# Minibinder design against a DeoR/GlpR family regulator

The target was a DeoR/GlpR family DNA-binding transcription regulator from Lacticaseibacillus, possibly a single domain of it.

Target sequence: MKIEGRIIGSLILPKMTVFLGAGTTIYASADFLPKTKDINYVTNSDLIFRYLVSKDINVLLTGGFYHRTTNEFVGTIAEQTLSNYLFDLAFISTNGIFENQVTTSNFDEGNIQKAAMKRSKKNYIVADHTKFGKGDSFSFAELKDFDGLITDSKASRQELKILQTATKLLVGKG

Starting binder, 74 residues: MDDTEKRIEGFDLLEKSFKEGSDELFAKGKEYLLQMVDEYFDDFEQLFDYIKDNYGLDLDSQEAKDDFIKKMKQ

A model of the two together, with the target as the first chain:
């Protein structure tokens, strides 16, 4: 997770508008987020929002219906908030990637991330090796829809080769 | 190597150059980062803050900052 954060941080540059999805891997990477004041962070995550505020980092929280188990805001209000932005980058989370399908257990969680992706120039899926080969109830995207998969180095070489055929791999050096 | 890969590798090389005292690693990191620095950073002080925050490279003396700027402009 910390190695993924280094990659996430190095992709984020001054003057960018950046969406941060609600996920434990992205939240664990928060220490690597640049503190430069002219970066516009947007998130639907209560945890990421509180962390960024605690570091005096500018951030917008989408609002919406609160999903307590994932500490995130979802629903049409949250989605409509995102439609007002053009993101340079979106960092997207998942419960599991199965046969190139990016999946989640919650339809609303999938929808908010699709809404962010539709408004973003570059989309990165952030997932550690424990998410590979596992599917959940709802597919909201395919790996080919992303400009890259940010992951750790703990997946097998064969597994990484398969994933690399579907999207660019950004593997932590670690 | 696309621009995304260059950004990631460039900052890694820069960090390594400081740890090892290597002018070669610095030059290679610079090669990858120069256009991005010019496009996205208003000045070197913003860049210094960025690399401190993301890489722990704290240029805490004017001498260190001046040396960095000199190397970047070579």
């Amino acid at each position: 997770m910390k190695i993924e954060g280094r990659i996430i941080g190095s992709l984020i540059l001054p003057k960018m508008t950046v969406f941060l999805g609600a996920g434990t891997t992205i939240y664990a990477s928060a220490d690597f987020l640049p503190k430069t004041k002219d970066i516009n962070y947007v998130t639907n995550s209560d945890l990421i929002f509180r962390y960024l505020v605690s570091k005096d980092i500018n951030v917008l929280l989408t609002g919406g219906f609160y999903h307590r188990t994932t500490n995130e805001f979802v629903g049409t209000i949250a989605e409509q908030t995102l439609s007002n932005y053009l993101f340079d980058l979106a960092f997207i989370s998942t419960n599991g990637i199965f046969e190139n399908q990016v999946t989640t257990s919650n339809f609303d969680e999938g929808n908010i991330q699709k809404a962010a992706m539709k408004r973003s120039k570059k989309n990165y899926i952030v997932a550690d090796h424990t998410k590979f080969g596992k599917g959940d109830s709802f597919s909201f995207a395919e790996l080919k829809d992303f400009d890259g998969l940010i992951t750790d180095s703990k997946a097998s070489r064969q597994e990484l080769k398969i994933l690399q055929t579907a999207t660019k791999l950004l593997v932590g050096k670690g | 190597m696309d621009d995304t890969e260059k950004r990631i590798e460039g900052f890694d090389l820069l960090e390594k150059s400081f740890k090892e005292g290597s002018d070669e690693l610095f030059a290679k990191g610079k090669e990858y980062l120069l256009q991005m620095v010019d496009e996205y950073f208003d000045d070197f002080e913003q860049l210094f803050d960025y690399i401190k925050d993301n890489y722990g490279l704290d240029l805490d003396s004017q001498e260190a900052k001046d040396d960095f700027i000199k190397k970047m402009k070579q």

The target's site ran from a helix bearing Arg6, Ser10 and Leu11 into a loop with Leu13, Pro14 and Met16. It also took in the region around Pro34 and a patch formed by Tyr124, Lys168 and Leu170.

All structures and outcomes here were computed, and none was confirmed by experiment. Each variant was built on the best design so far and compared with it. Swaps were always in the binder, and the residues named as their contacts belong to the target.

## The binder's loops and first helix

The first variant changed aspartate 42 to lysine and glutamine 46 to glutamate. Asp42, in a loop, had formed a salt bridge with Lys15, while Gln46 in helix 3 touched Pro14 and hydrogen-bonded to Asp38. Computed binding went down, and the binder could not be placed reliably. Both swaps may have set like charges against each other.

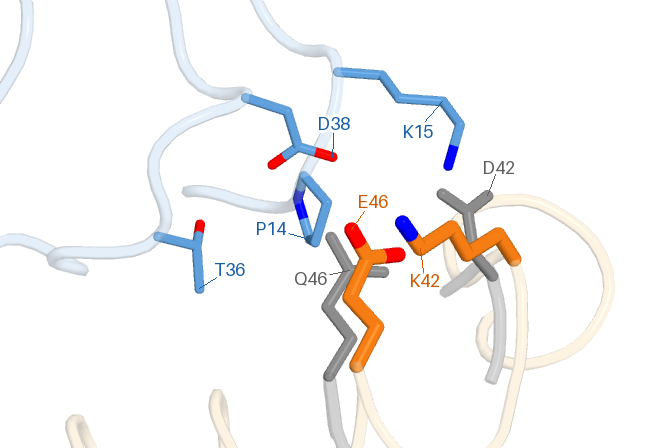
Aspartate 42 to lysine and glutamine 46 to glutamate, with old side chains gray, new ones orange, and target residues, including Lys15 and Asp38, blue. Throughout, dashed lines are the polar contacts of just the one model drawn; the description keeps to bonds found in a majority of the models.

Aspartate 2 to serine came with aspartate 53 to serine. Asp2, in the opening loop, had paired with Lys168, while Asp53 in helix 3 only grazed Lys35. Computed binding fell. Ser2 hardly reached Lys168 and Ser53 held no lasting contact, suggesting that the lost salt bridge mattered.

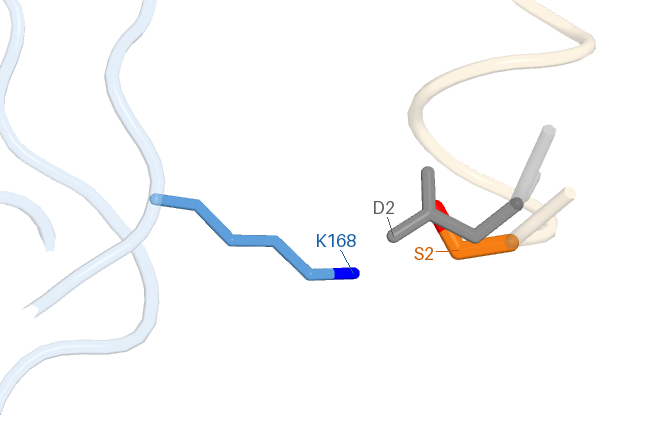
Aspartate 2 to serine beside target Lys168.

In helix 1, threonine 4 to isoleucine accompanied glutamate 15 to arginine. Thr4 had touched Leu11 and Leu170 and hydrogen-bonded to Tyr124, and Glu15 had paired with Arg6. Computed binding held about level, and neither swap was kept. Ile4 lay against Ser10 and Leu11, while Arg15 faced the like-charged Arg6. New hydrogen bonds from binder Arg7 and Tyr50 to the target backbone may have offset the losses.

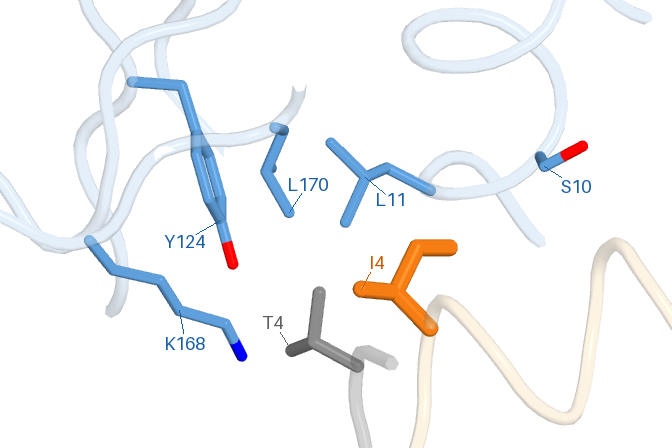
Threonine 4 to isoleucine near target Ser10, Leu11 and Tyr124.

Threonine 4 to tyrosine was then combined with arginine 7 to tyrosine, replacing the helix 1 residues that touched Leu11 and Leu13, respectively. Computed binding dropped. The binding arrangement became uncertain, perhaps because two rings crowded this face.

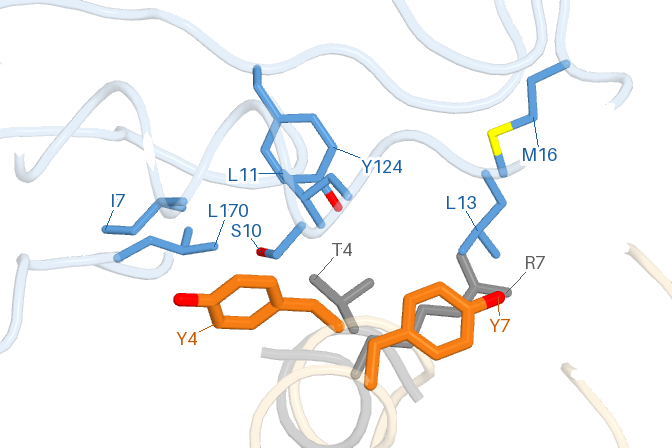
Threonine 4 to tyrosine and arginine 7 to tyrosine near target Leu11, Leu13 and Tyr124.

## Around the target's Leu13 and Lys15

Helix 2 received glutamate 39 to arginine and tyrosine 40 to phenylalanine. Glu39 had brushed Lys15, and Tyr40 had rested on Leu13 and Met16. The pair lowered computed binding and left no dependable placement. Repulsion from Lys15 or the missing hydroxyl could have been responsible.

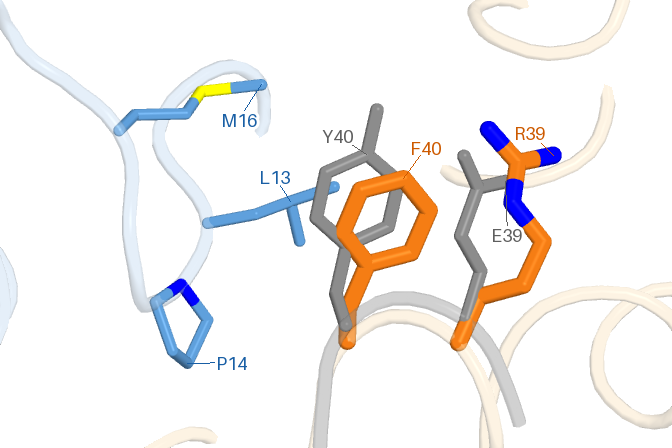
Glutamate 39 to arginine and tyrosine 40 to phenylalanine near target Leu13, Pro14 and Met16.

Arginine 7 to isoleucine and isoleucine 8 to methionine altered neighbors in helix 1, where Arg7 had touched Leu13 and Ile8 had met Leu11 and Leu170. Computed binding went down sharply. The new contacts were uncertain, but the target's leucines may have needed particular shapes as well as hydrophobicity.

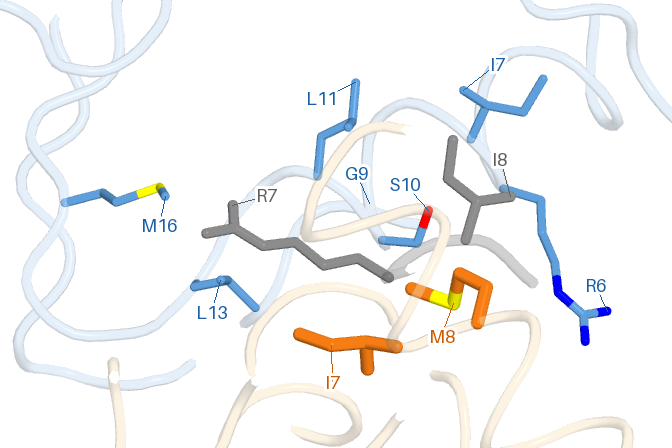
Arginine 7 to isoleucine and isoleucine 8 to methionine, overlaid on the earlier pose near target Leu11 and Leu13.

Two loop swaps, aspartate 2 to tyrosine and aspartate 42 to glutamine, replaced the partners of Lys168 and Lys15. Computed binding declined, with no trustworthy docking. Neither neutral side chain could form a salt bridge, which probably contributed.

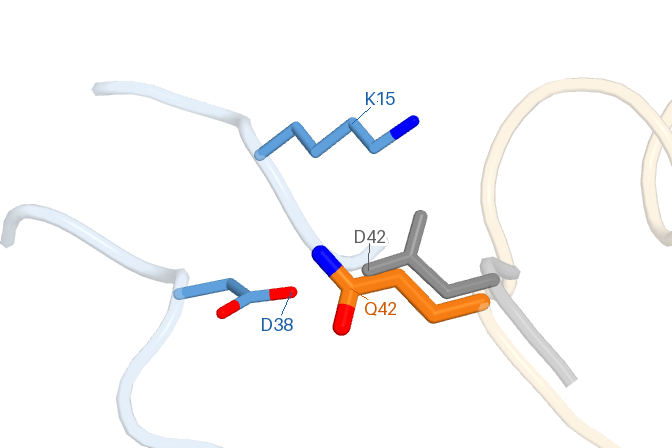
Aspartate 42 to glutamine near target Lys15 and Asp38.

## The flanks at target Lys168 and Arg6

Threonine 4 to aspartate was paired with asparagine 54 to leucine. Thr4 had contacted Leu11, Tyr124 and Leu170, and Asn54 in helix 3 had touched Pro34. Computed binding went up, making this the best design so far. Asp4 kept the Tyr124 hydrogen bond and added salt bridges to Lys122 and Lys168, while Leu54 settled against Gly9 and Ser10. Binder Phe11 and Phe41 also gained contact with Leu13, so both charge pairing and packing may have helped.

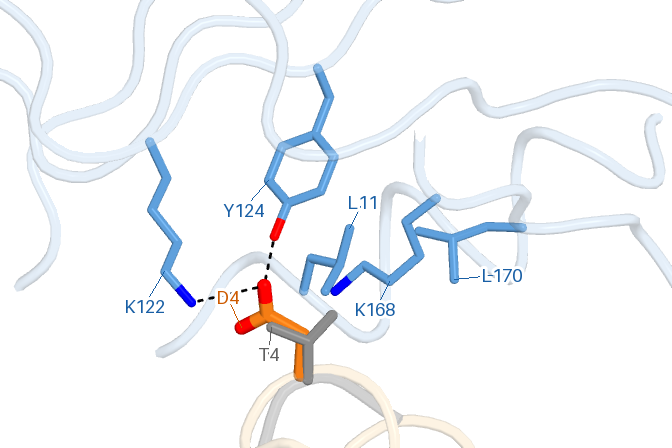
Threonine 4 to aspartate among target Lys122, Tyr124 and Lys168.

Next came phenylalanine 41 to leucine and tyrosine 55 to leucine. Phe41, in a loop, had covered Leu13 and Pro14, and Tyr55 in helix 3 had leaned on Arg6. A large drop in computed binding followed. Leu55 still reached Arg6, but Leu41 made no steady contact, suggesting that it was too small to replace the ring.

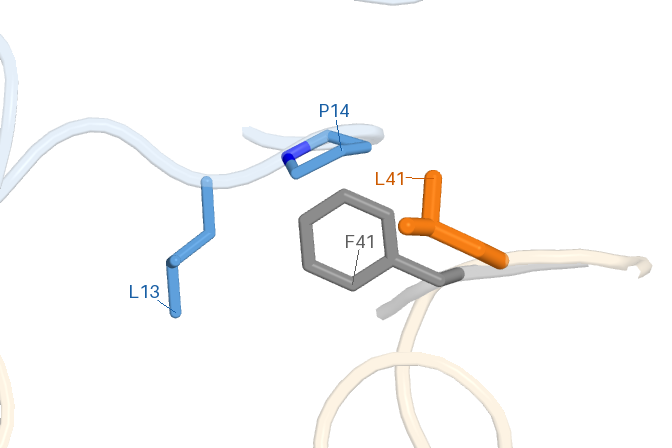
Phenylalanine 41 to leucine beside target Leu13 and Pro14.

Aspartate 2 to glutamate and tyrosine 55 to arginine changed the residues meeting Lys168 and Arg6, respectively. Computed binding rose greatly, and both swaps were carried forward. Glu2 preserved the salt bridge. Arg55 lay against Arg6 despite their like charges and hydrogen-bonded to Ser10, while binder Tyr50 gained Pro14 and Thr36. These additions may have outweighed binder Asp4 losing Leu11 and Lys122.

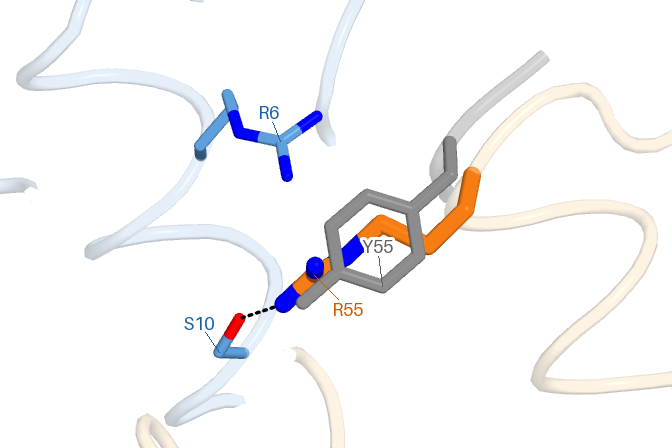
Tyrosine 55 to arginine beside target Arg6 and Ser10.

Aspartate 12 to leucine, at a helix 1 salt bridge with Arg6, was tested with phenylalanine 41 to lysine, over Leu13 and Pro14. Computed binding fell steeply, and the binder's position was unresolved. Losing a charge pair while putting a charge on a nonpolar patch was a plausible cause.

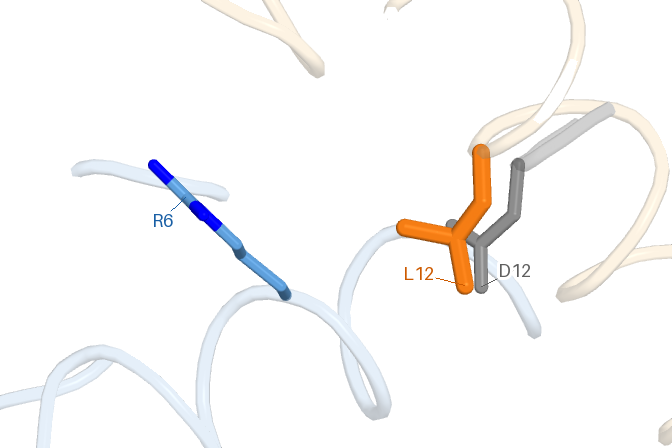
Aspartate 12 to leucine beside target Arg6.

Another variant changed aspartate 4 to alanine and glutamate 15 to glutamine. Asp4 had engaged Tyr124 and Lys168, and Glu15 had paired with Arg6. Computed binding ended far lower. Ala4 only skimmed the target, Gln15 hydrogen-bonded to Arg6, and binder Ile8 lost both its leucine contacts. Since an earlier variant had tolerated losing Glu15, position 4 seemed the likelier cause, though it was not isolated.

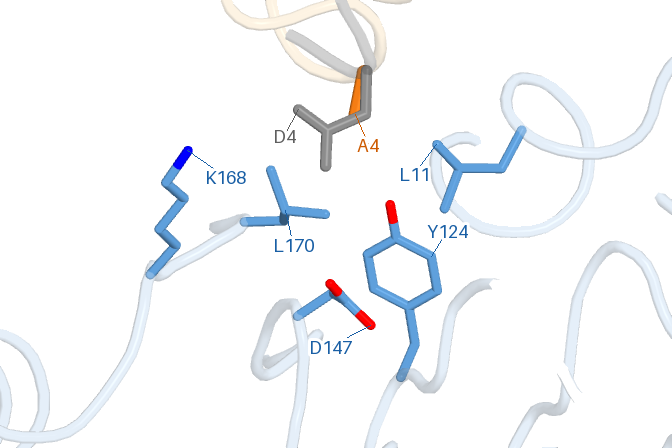
Aspartate 4 to alanine near target Tyr124 and Lys168.

## The binder's helices along the target's surface

Glutamate 9 to arginine in helix 1 joined tyrosine 40 to arginine. Glu9 had paired with Lys173, and Tyr40 had touched Leu13 and Met16. Computed binding went down. Arg40 retained those contacts and added a salt bridge to Asp88, but Arg9 left the target, a loss the new bridge may not have repaid.

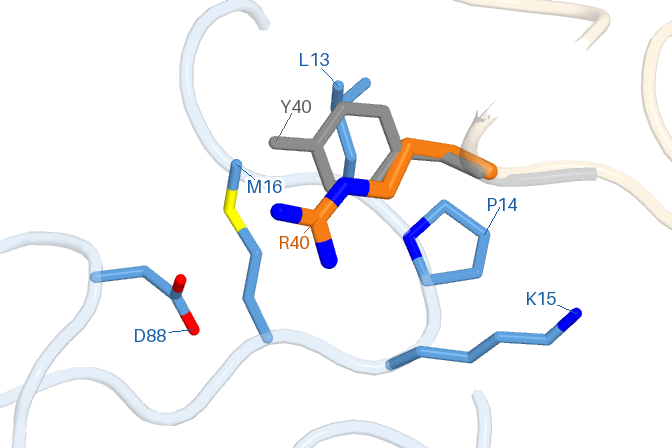
Tyrosine 40 to arginine near target Leu13, Met16 and Asp88.

Glutamate 2 to aspartate and arginine 7 to glutamate revisited the partners of Lys168 and Leu13. Computed binding was essentially unchanged, so the best design so far stood. Asp2 held the salt bridge, and Glu7 touched Ser10, Leu11 and Leu13. Either acid apparently served at position 2, hinting that Arg55 had driven the earlier gain.

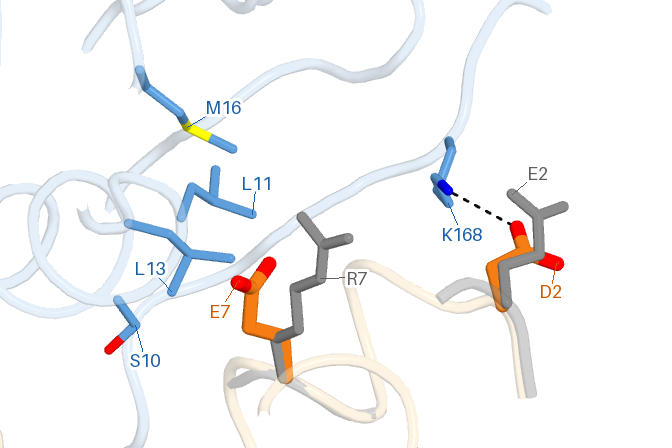
Glutamate 2 to aspartate and arginine 7 to glutamate near target Leu11, Leu13 and Lys168.

Phenylalanine 11 to tyrosine came with leucine 54 to tyrosine. Phe11 in helix 1 had contacted Ser10 and Leu13, and Leu54 by then touched Gly9 and Pro34. Computed binding dropped heavily. Tyr54 added Ser10 and Phe32, but Tyr11 and binder Met36 lost Leu13, and binder Glu2 lost Lys168. The larger side chains may have shifted the whole binder.

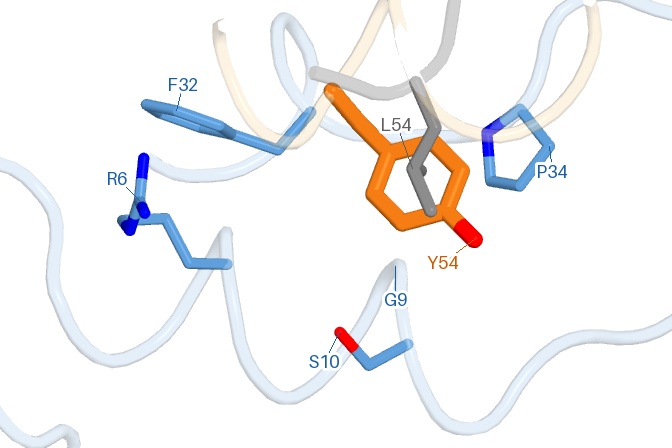
Leucine 54 to tyrosine near target Gly9, Ser10, Phe32 and Pro34.

Glutamine 35 to glutamate in helix 2 and isoleucine 51 to valine in helix 3 replaced residues with no lasting target contact. Computed binding went up, and both swaps were kept. Neither new residue engaged the target steadily, so the contacts did not explain the gain.

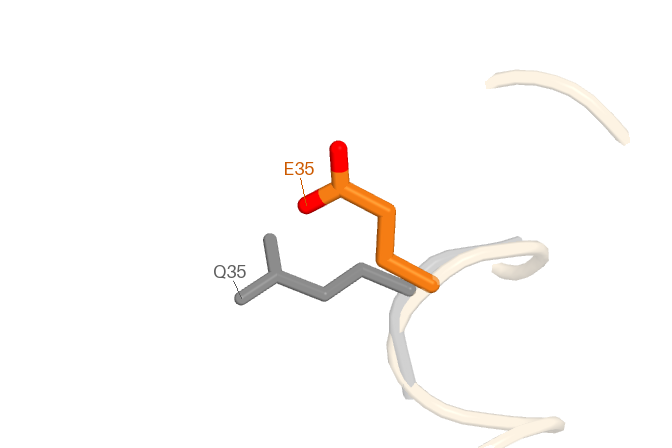
Glutamine 35 to glutamate, with no target residue close enough to draw.

Tyrosine 40 to lysine, over Leu13 and Met16, was combined with leucine 54 to asparagine, over Gly9 and Pro34. This sent computed binding far down. Lys40 kept only Leu13 and Asn54 only Pro34, so thinner nonpolar packing was a likely reason.

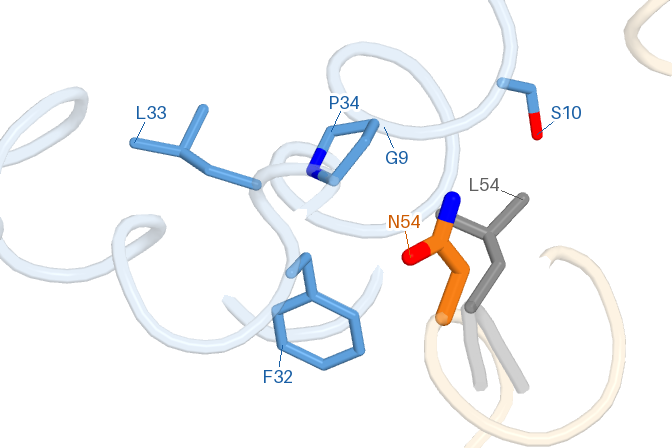
Leucine 54 to asparagine near target Gly9 and Pro34.

Phenylalanine 41 to glutamine accompanied arginine 55 to serine. Phe41 had covered Leu13 and Pro14, and Arg55 had met Arg6 and Ser10. Computed binding fell sharply. Gln41 held no steady contact, Ser55 scarcely reached the target, and binder Phe11 and Met36 came off Leu13. Smaller polar residues probably left both patches poorly covered.

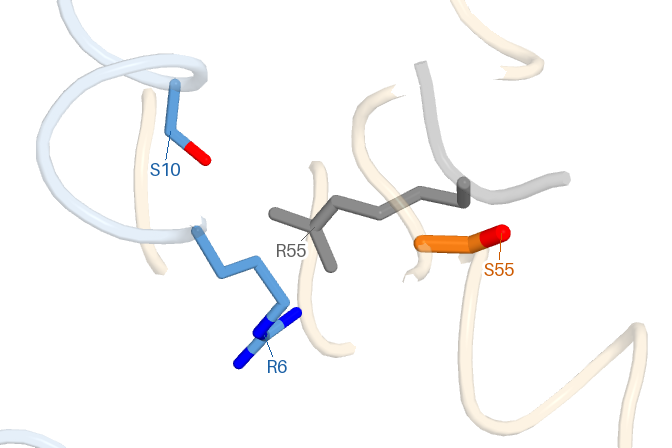
Arginine 55 to serine beside target Arg6 and Ser10.

## The whole interface

The best design overall carried aspartate 2 to glutamate, threonine 4 to aspartate, glutamine 35 to glutamate, isoleucine 51 to valine, asparagine 54 to leucine and tyrosine 55 to arginine. Its computed binding was far above the start's, and its interface was confidently predicted.

Final binder: MEDDEKRIEGFDLLEKSFKEGSDELFAKGKEYLLEMVDEYFDDFEQLFDYVKDLRGLDLDSQEAKDDFIKKMKQ

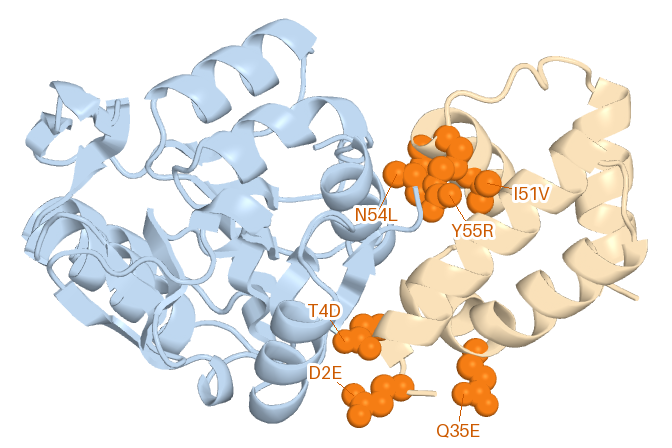
The final complex, with the target pale blue, the binder pale orange, and side chains that differ from the start as orange spheres.

Because swaps came in pairs, preferences at single positions remained inferences. The predictions favored a nonpolar center, with binder Phe11, Met36, Tyr40 and Phe41 around target Leu13, and binder Ile8 against Leu11 and Leu170. Around it they favored acids facing the target's positive charges: binder positions 2 and 4 at Lys168, 9 at Lys173, 12 and less clearly 15 at Arg6, and 42 at Lys15. In helix 3, alongside the unvaried Tyr50, they favored leucine at 54 and an arginine at 55 that reached target Ser10.

The predictions argued against removing the binder's lysine-facing acids, replacing its rings at 40 and 41 with smaller or charged side chains, and introducing tyrosine pairs at 4 and 7 or at 11 and 54.